Antibody Fv mutations against Phi92_gp183

Target Phi92_gp183 (residues written without a prefix): MRKVNVEVLEKFKNTRDCTIGKVYEAILLEDGDIVPAPYHAFNGQVSKVEGGLAICFIDDVGDAVAFPIINKEDKLKITELN

Starting Fv (heavy chain H:, light chain L:, each numbered sequentially): VH: EVQLQQSGPELEKPGASVKISCMASGYTFTKYIMNWVKQSNGKSLEWIGNILPGDGDTRYNQKFKDKATLTVDKSSSTAYMQLKSLTSEDSAVYYCARQSSERSGYSGMGYWGQGTSVTVSS VL: DIVMTQSPATLSVTPGDRVSLSCRASQSILFLLHWYQQKSHESPRLLIKYASQSVIPSRFSGSGSGSDFTLSINSVEPEDVGVYYCQNDNEDPETFGSGTKLEIK

All structures and binding effects here are predictions, not measurements, and may be mistaken.

1. H:D57T, H:R103E, L:S28G and L:F31V were applied to the starting design. H:Asp57 and H:Arg103 had formed salt bridges with target Arg16 and Asp17, respectively. L:Ser28 had hydrogen-bonded to the Glu50 backbone, and L:Phe31 had rested against Tyr39, His40, Ser47 and Ala66. Predicted affinity decreased, so the start remained the incumbent, the design carried forward. Both bridges vanished, which probably outweighed the contacts L:Val31 made with Phe42 and Ser47.

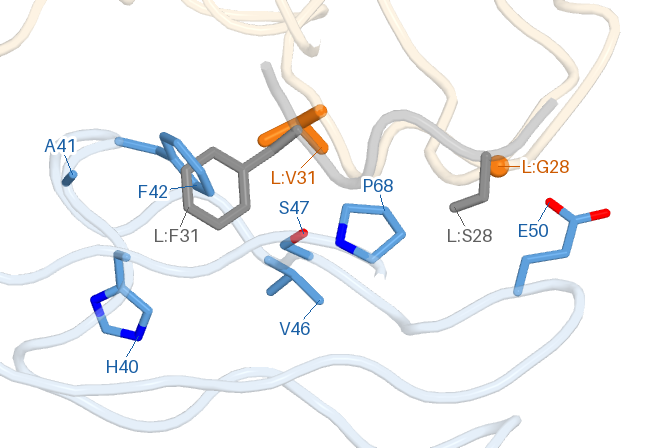
L:F31V and L:S28G near Phe42, Ser47 and Glu50, with old side chains gray, new ones orange and target residues blue. In every panel, a dashed line is a polar contact in that particular model; the text counts only contacts that most of the models share.

2. H:Y106R replaced a tyrosine that hydrogen-bonded to Asn14 and touched Val65, while L:F31M replaced the ring beside Tyr39 and His40. Predicted affinity was essentially unchanged, and the incumbent stayed. H:Arg106 kept both partners and bonded to the Ala66 backbone, perhaps offsetting the reduced packing of L:Met31, which retained only Ser47.

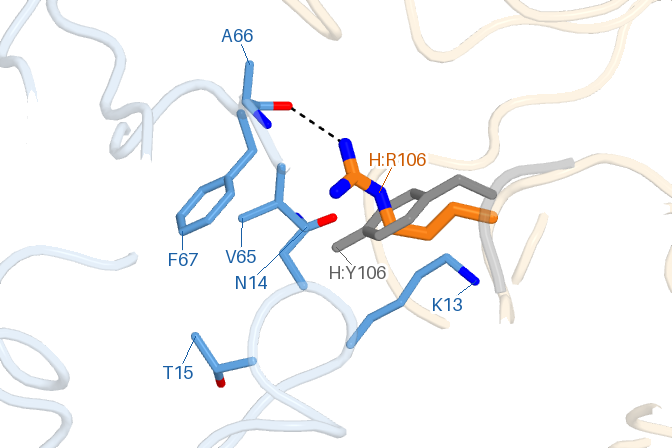
H:Y106R beside Asn14, Val65 and Ala66.

3. H:N50A, H:L52I and L:D89G came next. H:Asn50 had lacked a stable partner, H:Leu52 had grazed Arg16, and L:Asp89 had formed a salt bridge with Lys13. The calculation disfavored this variant. L:Gly89 held Lys13 only through its backbone, H:Arg59 lay close to that lysine, and the bridge from H:Asp57 to Arg16 was lost. Poorer charge pairing with this basic loop was a likely cause.

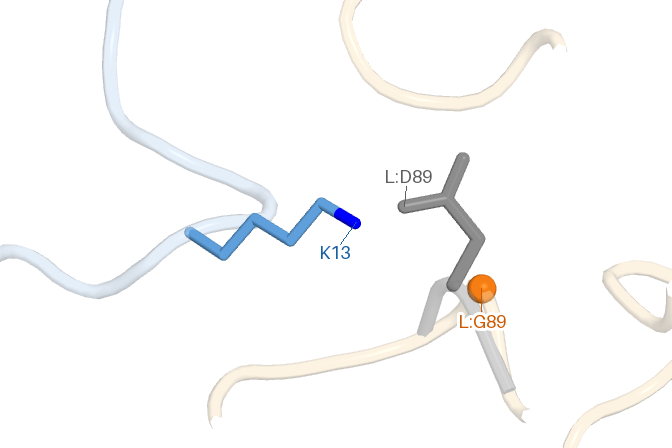
L:D89G beside Lys13.

4. H:Y106W was combined with L:I29F, L:D89T and L:D92S. The tyrosine had bonded to Asn14, the isoleucine had brushed Pro68, and both aspartates had paired with Lys13. The set was predicted to be severely damaging, and the Fv could not be placed reliably on the target. Lost negative charge or added aromatic bulk could have been responsible.

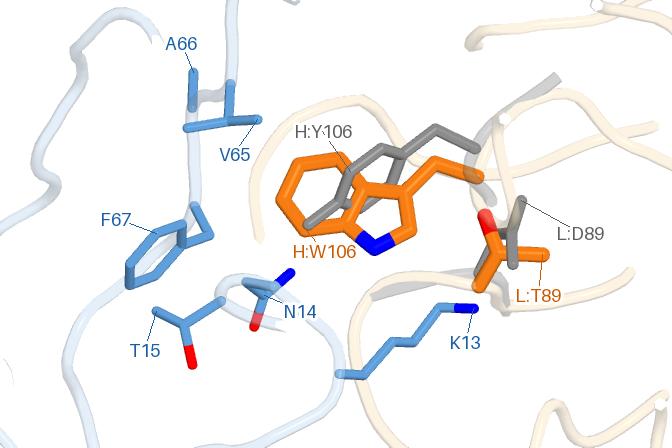
H:Y106W and L:D89T overlaid on the incumbent's pose, near Lys13, Asn14 and Val65.

5. H:I33L altered a side chain lying against Arg16, and L:D89H replaced a salt-bridge partner of Lys13. Predicted affinity decreased sharply. No dependable binding geometry emerged, leaving the cause uncertain, although histidine cannot supply the negative charge that aspartate offered the lysine.

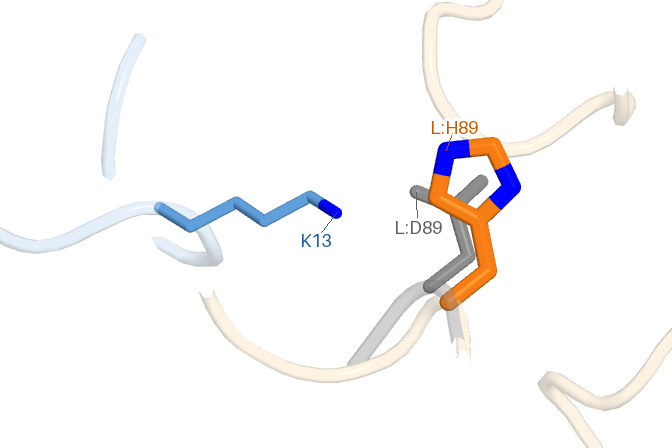
L:D89H beside Lys13.

6. This variant carried H:D57E, L:S52T, L:Q53L and L:E91D. In that order, the old residues had paired with Arg16, touched Gln45, touched Phe42 and paired with Lys72. Predicted affinity increased greatly, making this the incumbent. H:Glu57 kept the Arg16 bridge and L:Leu53 lay against Phe42, while L:Thr52 and L:Asp91 made only light contact. Elsewhere, L:Phe31 gained Ala41 and Gln45, and L:Gln27 gained Ile70. Leucine plausibly suited the nonpolar Phe42 ring better than glutamine, though no mutation was tested alone.

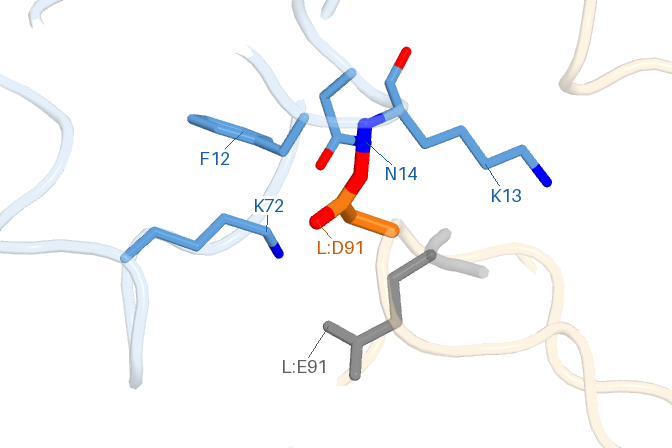
L:E91D near Lys13, Asn14 and Lys72.

7. H:L52E, H:Y106Q and L:Y50I changed a leucine grazing Arg16, a tyrosine against Lys13 and Asn14, and a tyrosine covering Ala41 and Phe42. The calculation strongly disfavored them. H:Glu52 gained a salt bridge to Arg16 and H:Gln106 bonded to the Ala66 backbone, but L:Ile50 reached only Phe42, and L:Phe31 lost Ala41 and Gln45. Thinner packing on that patch may have cost more than the new polar contacts returned.

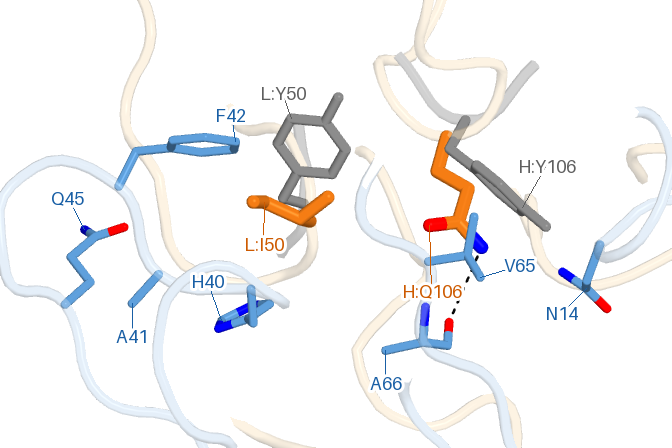
H:Y106Q and L:Y50I with Asn14, Ala41, Phe42 and Ala66.

8. H:I33W enlarged a residue in faint contact with Arg16, and L:L53Q returned the leucine on Phe42 to glutamine. A large decrease in predicted affinity followed. H:Trp33 settled against Arg16, but L:Gln53 merely brushed Ala41, L:Tyr50 lost Phe42 and L:Phe31 lost Gln45. Uncovering the hydrophobic Phe42 seemed the likelier explanation.

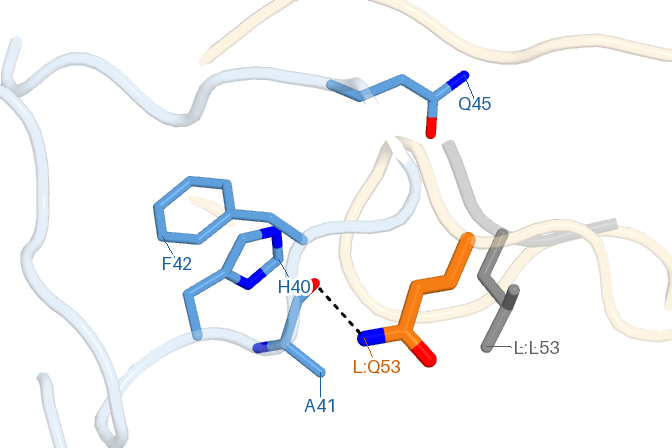
L:L53Q near Ala41, Phe42 and Gln45.

9. H:R103G, L:Q27K, L:L30F and L:D91E were made together. H:Arg103 had paired with Asp17, L:Gln27 had contacted Ile70 and Asn71, and L:Asp91 had grazed Lys13, Asn14 and Lys72. L:Leu30 had nestled among Val35, Val49, Ala66, Phe67 and Pro68. The variant was predicted to be highly damaging and gave no trustworthy model of the complex. Phenylalanine may have crowded the leucine's hydrophobic site, but the charge changes could also have mattered.

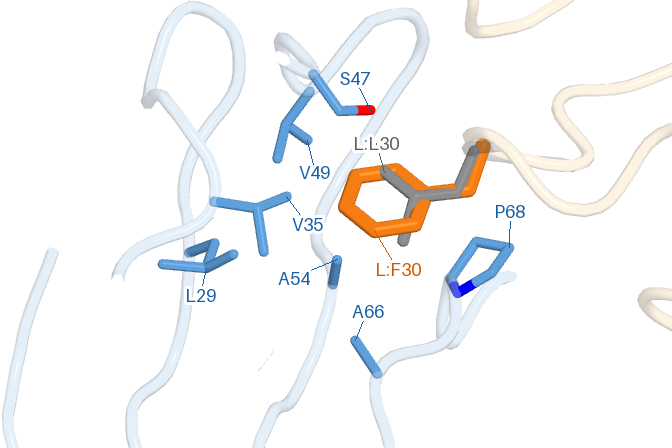
L:L30F overlaid on the incumbent's pose, among Val35, Val49, Ala66 and Pro68.

10. H:L52Y, H:Y106N and L:L32Y were introduced. H:Leu52 had skimmed Arg16, H:Tyr106 had engaged Lys13 and Asn14, and L:Leu32 had scarcely reached Asn14 and Ala66. Favored by the calculation, this variant became the incumbent. L:Tyr32 hydrogen-bonded to the Ala66 backbone, whereas both new heavy-chain residues made only slight contact. L:Asp92 took over a Lys13 bridge from L:Asp89. The reach and hydroxyl of L:Tyr32 offered a plausible, though unisolated, explanation.

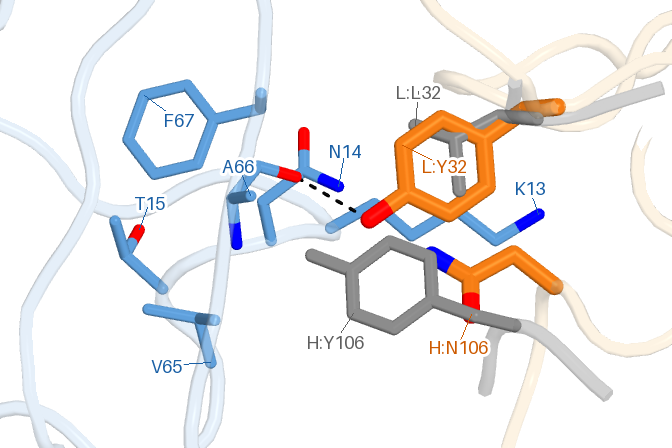
H:Y106N and L:L32Y near Lys13, Asn14 and Ala66.

11. L:L30D replaced the leucine against Val49, Ala66 and Phe67, and L:D91E lengthened an aspartate that by now paired with Lys72. Predicted affinity decreased steeply. The Fv adopted a different pose, with L:Asp30 bridging to Lys72 and L:Glu91 lacking a steady partner. The hydrophobic site probably could not accommodate a carboxylate, which is costly to remove from water.

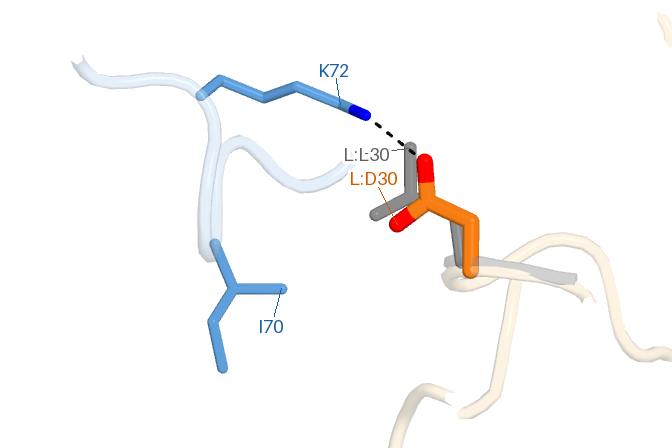
L:L30D near Ile70 and Lys72, with the incumbent overlaid on the variant's pose.

12. H:I33W returned, this time with L:S54P. The isoleucine had only grazed Arg16, and the serine had made no lasting target contact. The pair was predicted to be advantageous and was carried forward in the new incumbent. H:Trp33 lay against Arg16, H:Arg103 gained a bridge to Asp63, and L:Pro54 remained without a partner. A broad indole suits arginine's flat guanidinium group, while proline may have stiffened its loop, so either could have helped. The result also pointed toward L:L53Q as the liability in variant 8.

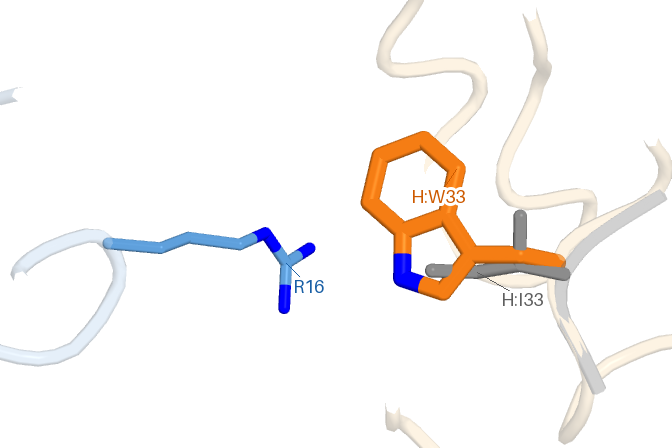
H:I33W beside Arg16.

13. H:D55N, L:Q27V, L:T52I and L:L53Y followed. H:Asp55 had paired with Arg16, and L:Gln27 had touched Ile70 and hydrogen-bonded to Asn71. L:Leu53 had covered Phe42, with L:Thr52 at its edge. Predicted affinity decreased. L:Ile52 and L:Tyr53 both met Phe42 and L:Val27 kept Ile70, but the salt bridge and the Asn71 bond disappeared. Nonpolar contact apparently did not make up for these polar losses.

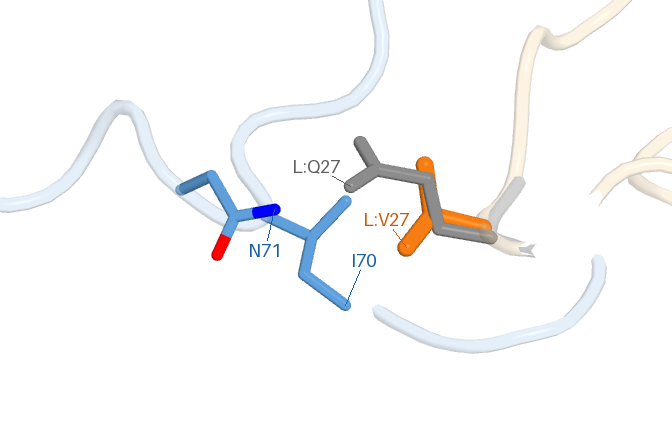
L:Q27V beside Ile70 and Asn71.

14. H:W33L, H:R103H and L:I29H replaced the indole on Arg16, the arginine bridging Asp17 and Asp63, and an isoleucine brushing Pro68. This combination was heavily disfavored by the calculation. H:Leu33 lost Arg16, the shorter and mostly neutral H:His103 formed neither bridge, and L:His29 still only brushed Pro68. The heavy-chain losses probably contributed, as may a shift of L:Phe31 away from Val35, Ala41 and Gln45.

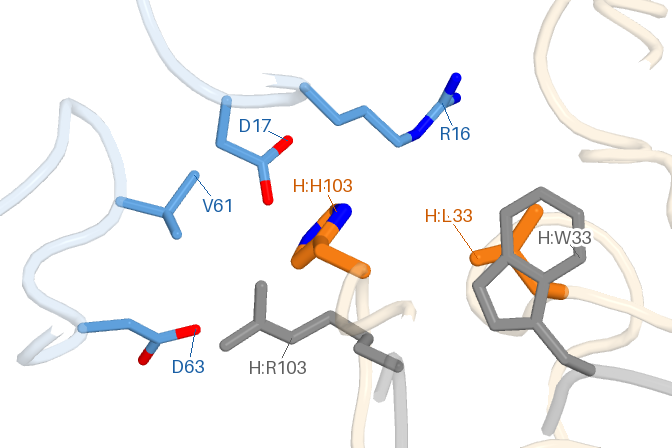
H:R103H and H:W33L with Arg16, Asp17 and Asp63.

15. L:S28K accompanied L:D89E and L:D91E. L:Ser28 had bonded to the Glu50 backbone and touched Gly51, the L:Asp89 backbone had bonded to Lys13, and L:Asp91 had paired with Lys72. The mutations were predicted to be very damaging. Both glutamates preserved those interactions, but L:Lys28 lost the Glu50 bond, and contacts with Asp17, Gln45 and Ile70 dropped away elsewhere. Longer side chains may have disturbed the fit, though the contacts only partly explained so large an effect.

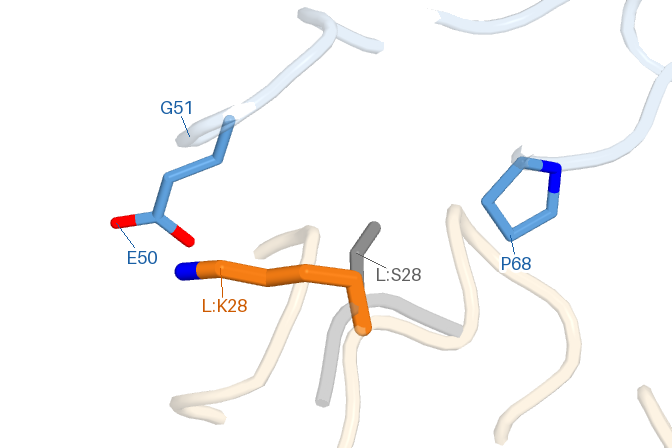
L:S28K near Glu50, Gly51 and Pro68.

16. H:E57H, L:S28K, L:F31M and L:D89Q were combined. H:Glu57 had paired with Arg16, L:Ser28 and L:Asp89 had hydrogen-bonded to Glu50 and Lys13 respectively, and L:Phe31 had covered Val35, Ala41 and Gln45. Predicted affinity decreased greatly, and the placement of the Fv was uncertain. Removing acids near the basic loop was one possible cause, and losing the small serine was another.

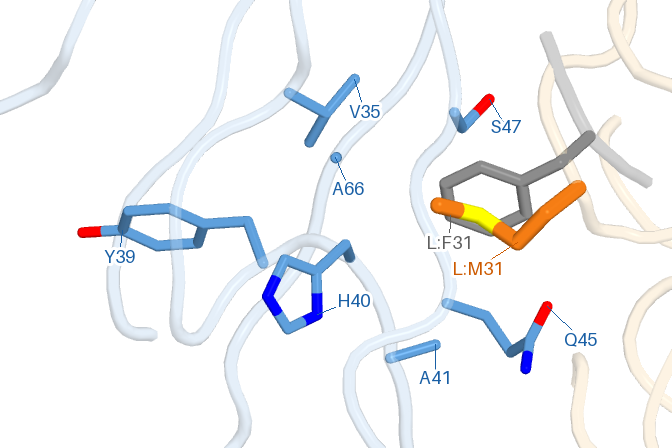
L:F31M among Val35, Tyr39, Ala41 and Gln45.

17. L:T52M, L:N90W and L:E94A changed a threonine skimming Phe42, an asparagine that touched Pro68 and bonded through its backbone to Asn14, and a glutamate paired with Lys13. The calculation disfavored the variant. L:Trp90 spread across Asn14, Phe67, Pro68 and Lys72 but lacked the backbone bond, and L:Ala94 lost Lys13. The added packing seemingly failed to repay those losses.

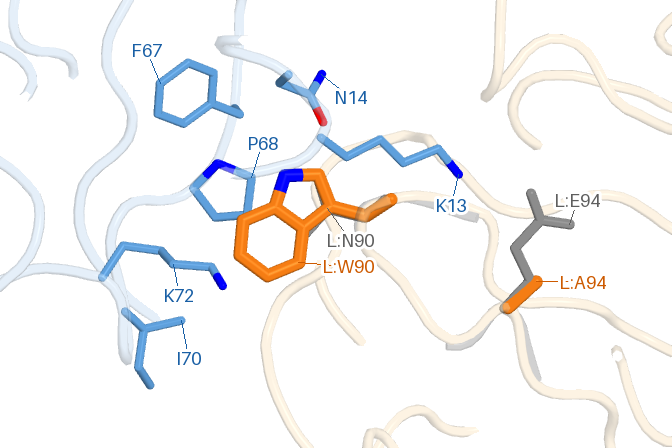
L:N90W and L:E94A with Lys13, Asn14, Phe67, Pro68 and Lys72.

The best design was variant 12, which also carried the mutations of variants 6 and 10 and had a far higher predicted affinity than the start.

Its sequence: VH: EVQLQQSGPELEKPGASVKISCMASGYTFTKYWMNWVKQSNGKSLEWIGNIYPGDGETRYNQKFKDKATLTVDKSSSTAYMQLKSLTSEDSAVYYCARQSSERSGNSGMGYWGQGTSVTVSS VL: DIVMTQSPATLSVTPGDRVSLSCRASQSILFYLHWYQQKSHESPRLLIKYATLPVIPSRFSGSGSGSDFTLSINSVEPEDVGVYYCQNDNDDPETFGSGTKLEIK

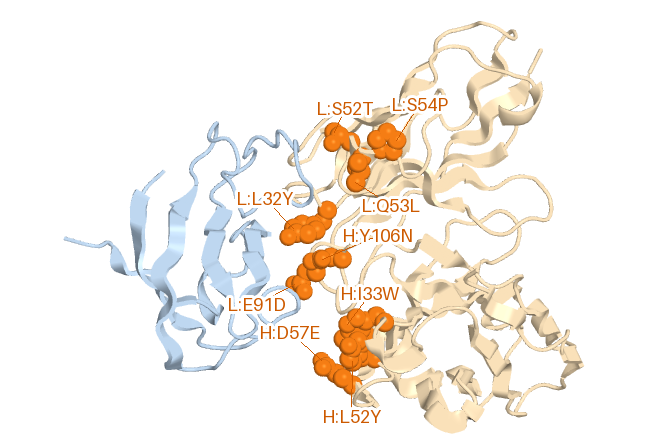
The final complex, with the target pale blue, the binder pale orange and side chains that differ from the start as orange spheres.

The predictions favored a binder with a nonpolar light-chain center and matched charges around it, although mutations always came in groups and individual preferences remain inferences. The center used an aliphatic L:Leu30 against Val49, Ala66, Phe67 and Pro68, with aromatic L:Phe31 and L:Tyr50 and hydrophobic L:Leu53 over the Ala41 and Phe42 patch. L:Ser28, L:Tyr32 and L:Ser65 offered hydroxyls to the target backbone, while L:Gln27 bonded to Asn71 and the L:Asn90 backbone to Asn14.

Among the charged sites, the calculation favored acids at H:55 and H:57 plus tryptophan at H:33 around Arg16, and arginine at H:103 for Asp17 and Asp63. It also favored L:Asp89, L:Asp92 and L:Glu94 around Lys13, and L:Asp91 for Lys72. H:106 was more permissive, accepting arginine or asparagine in suitable combinations. The predictions argued against removing these charges, putting a charge or a bulky ring at L:30, placing lysine at L:28, uncovering Phe42, or trading established polar bonds for extra bulk.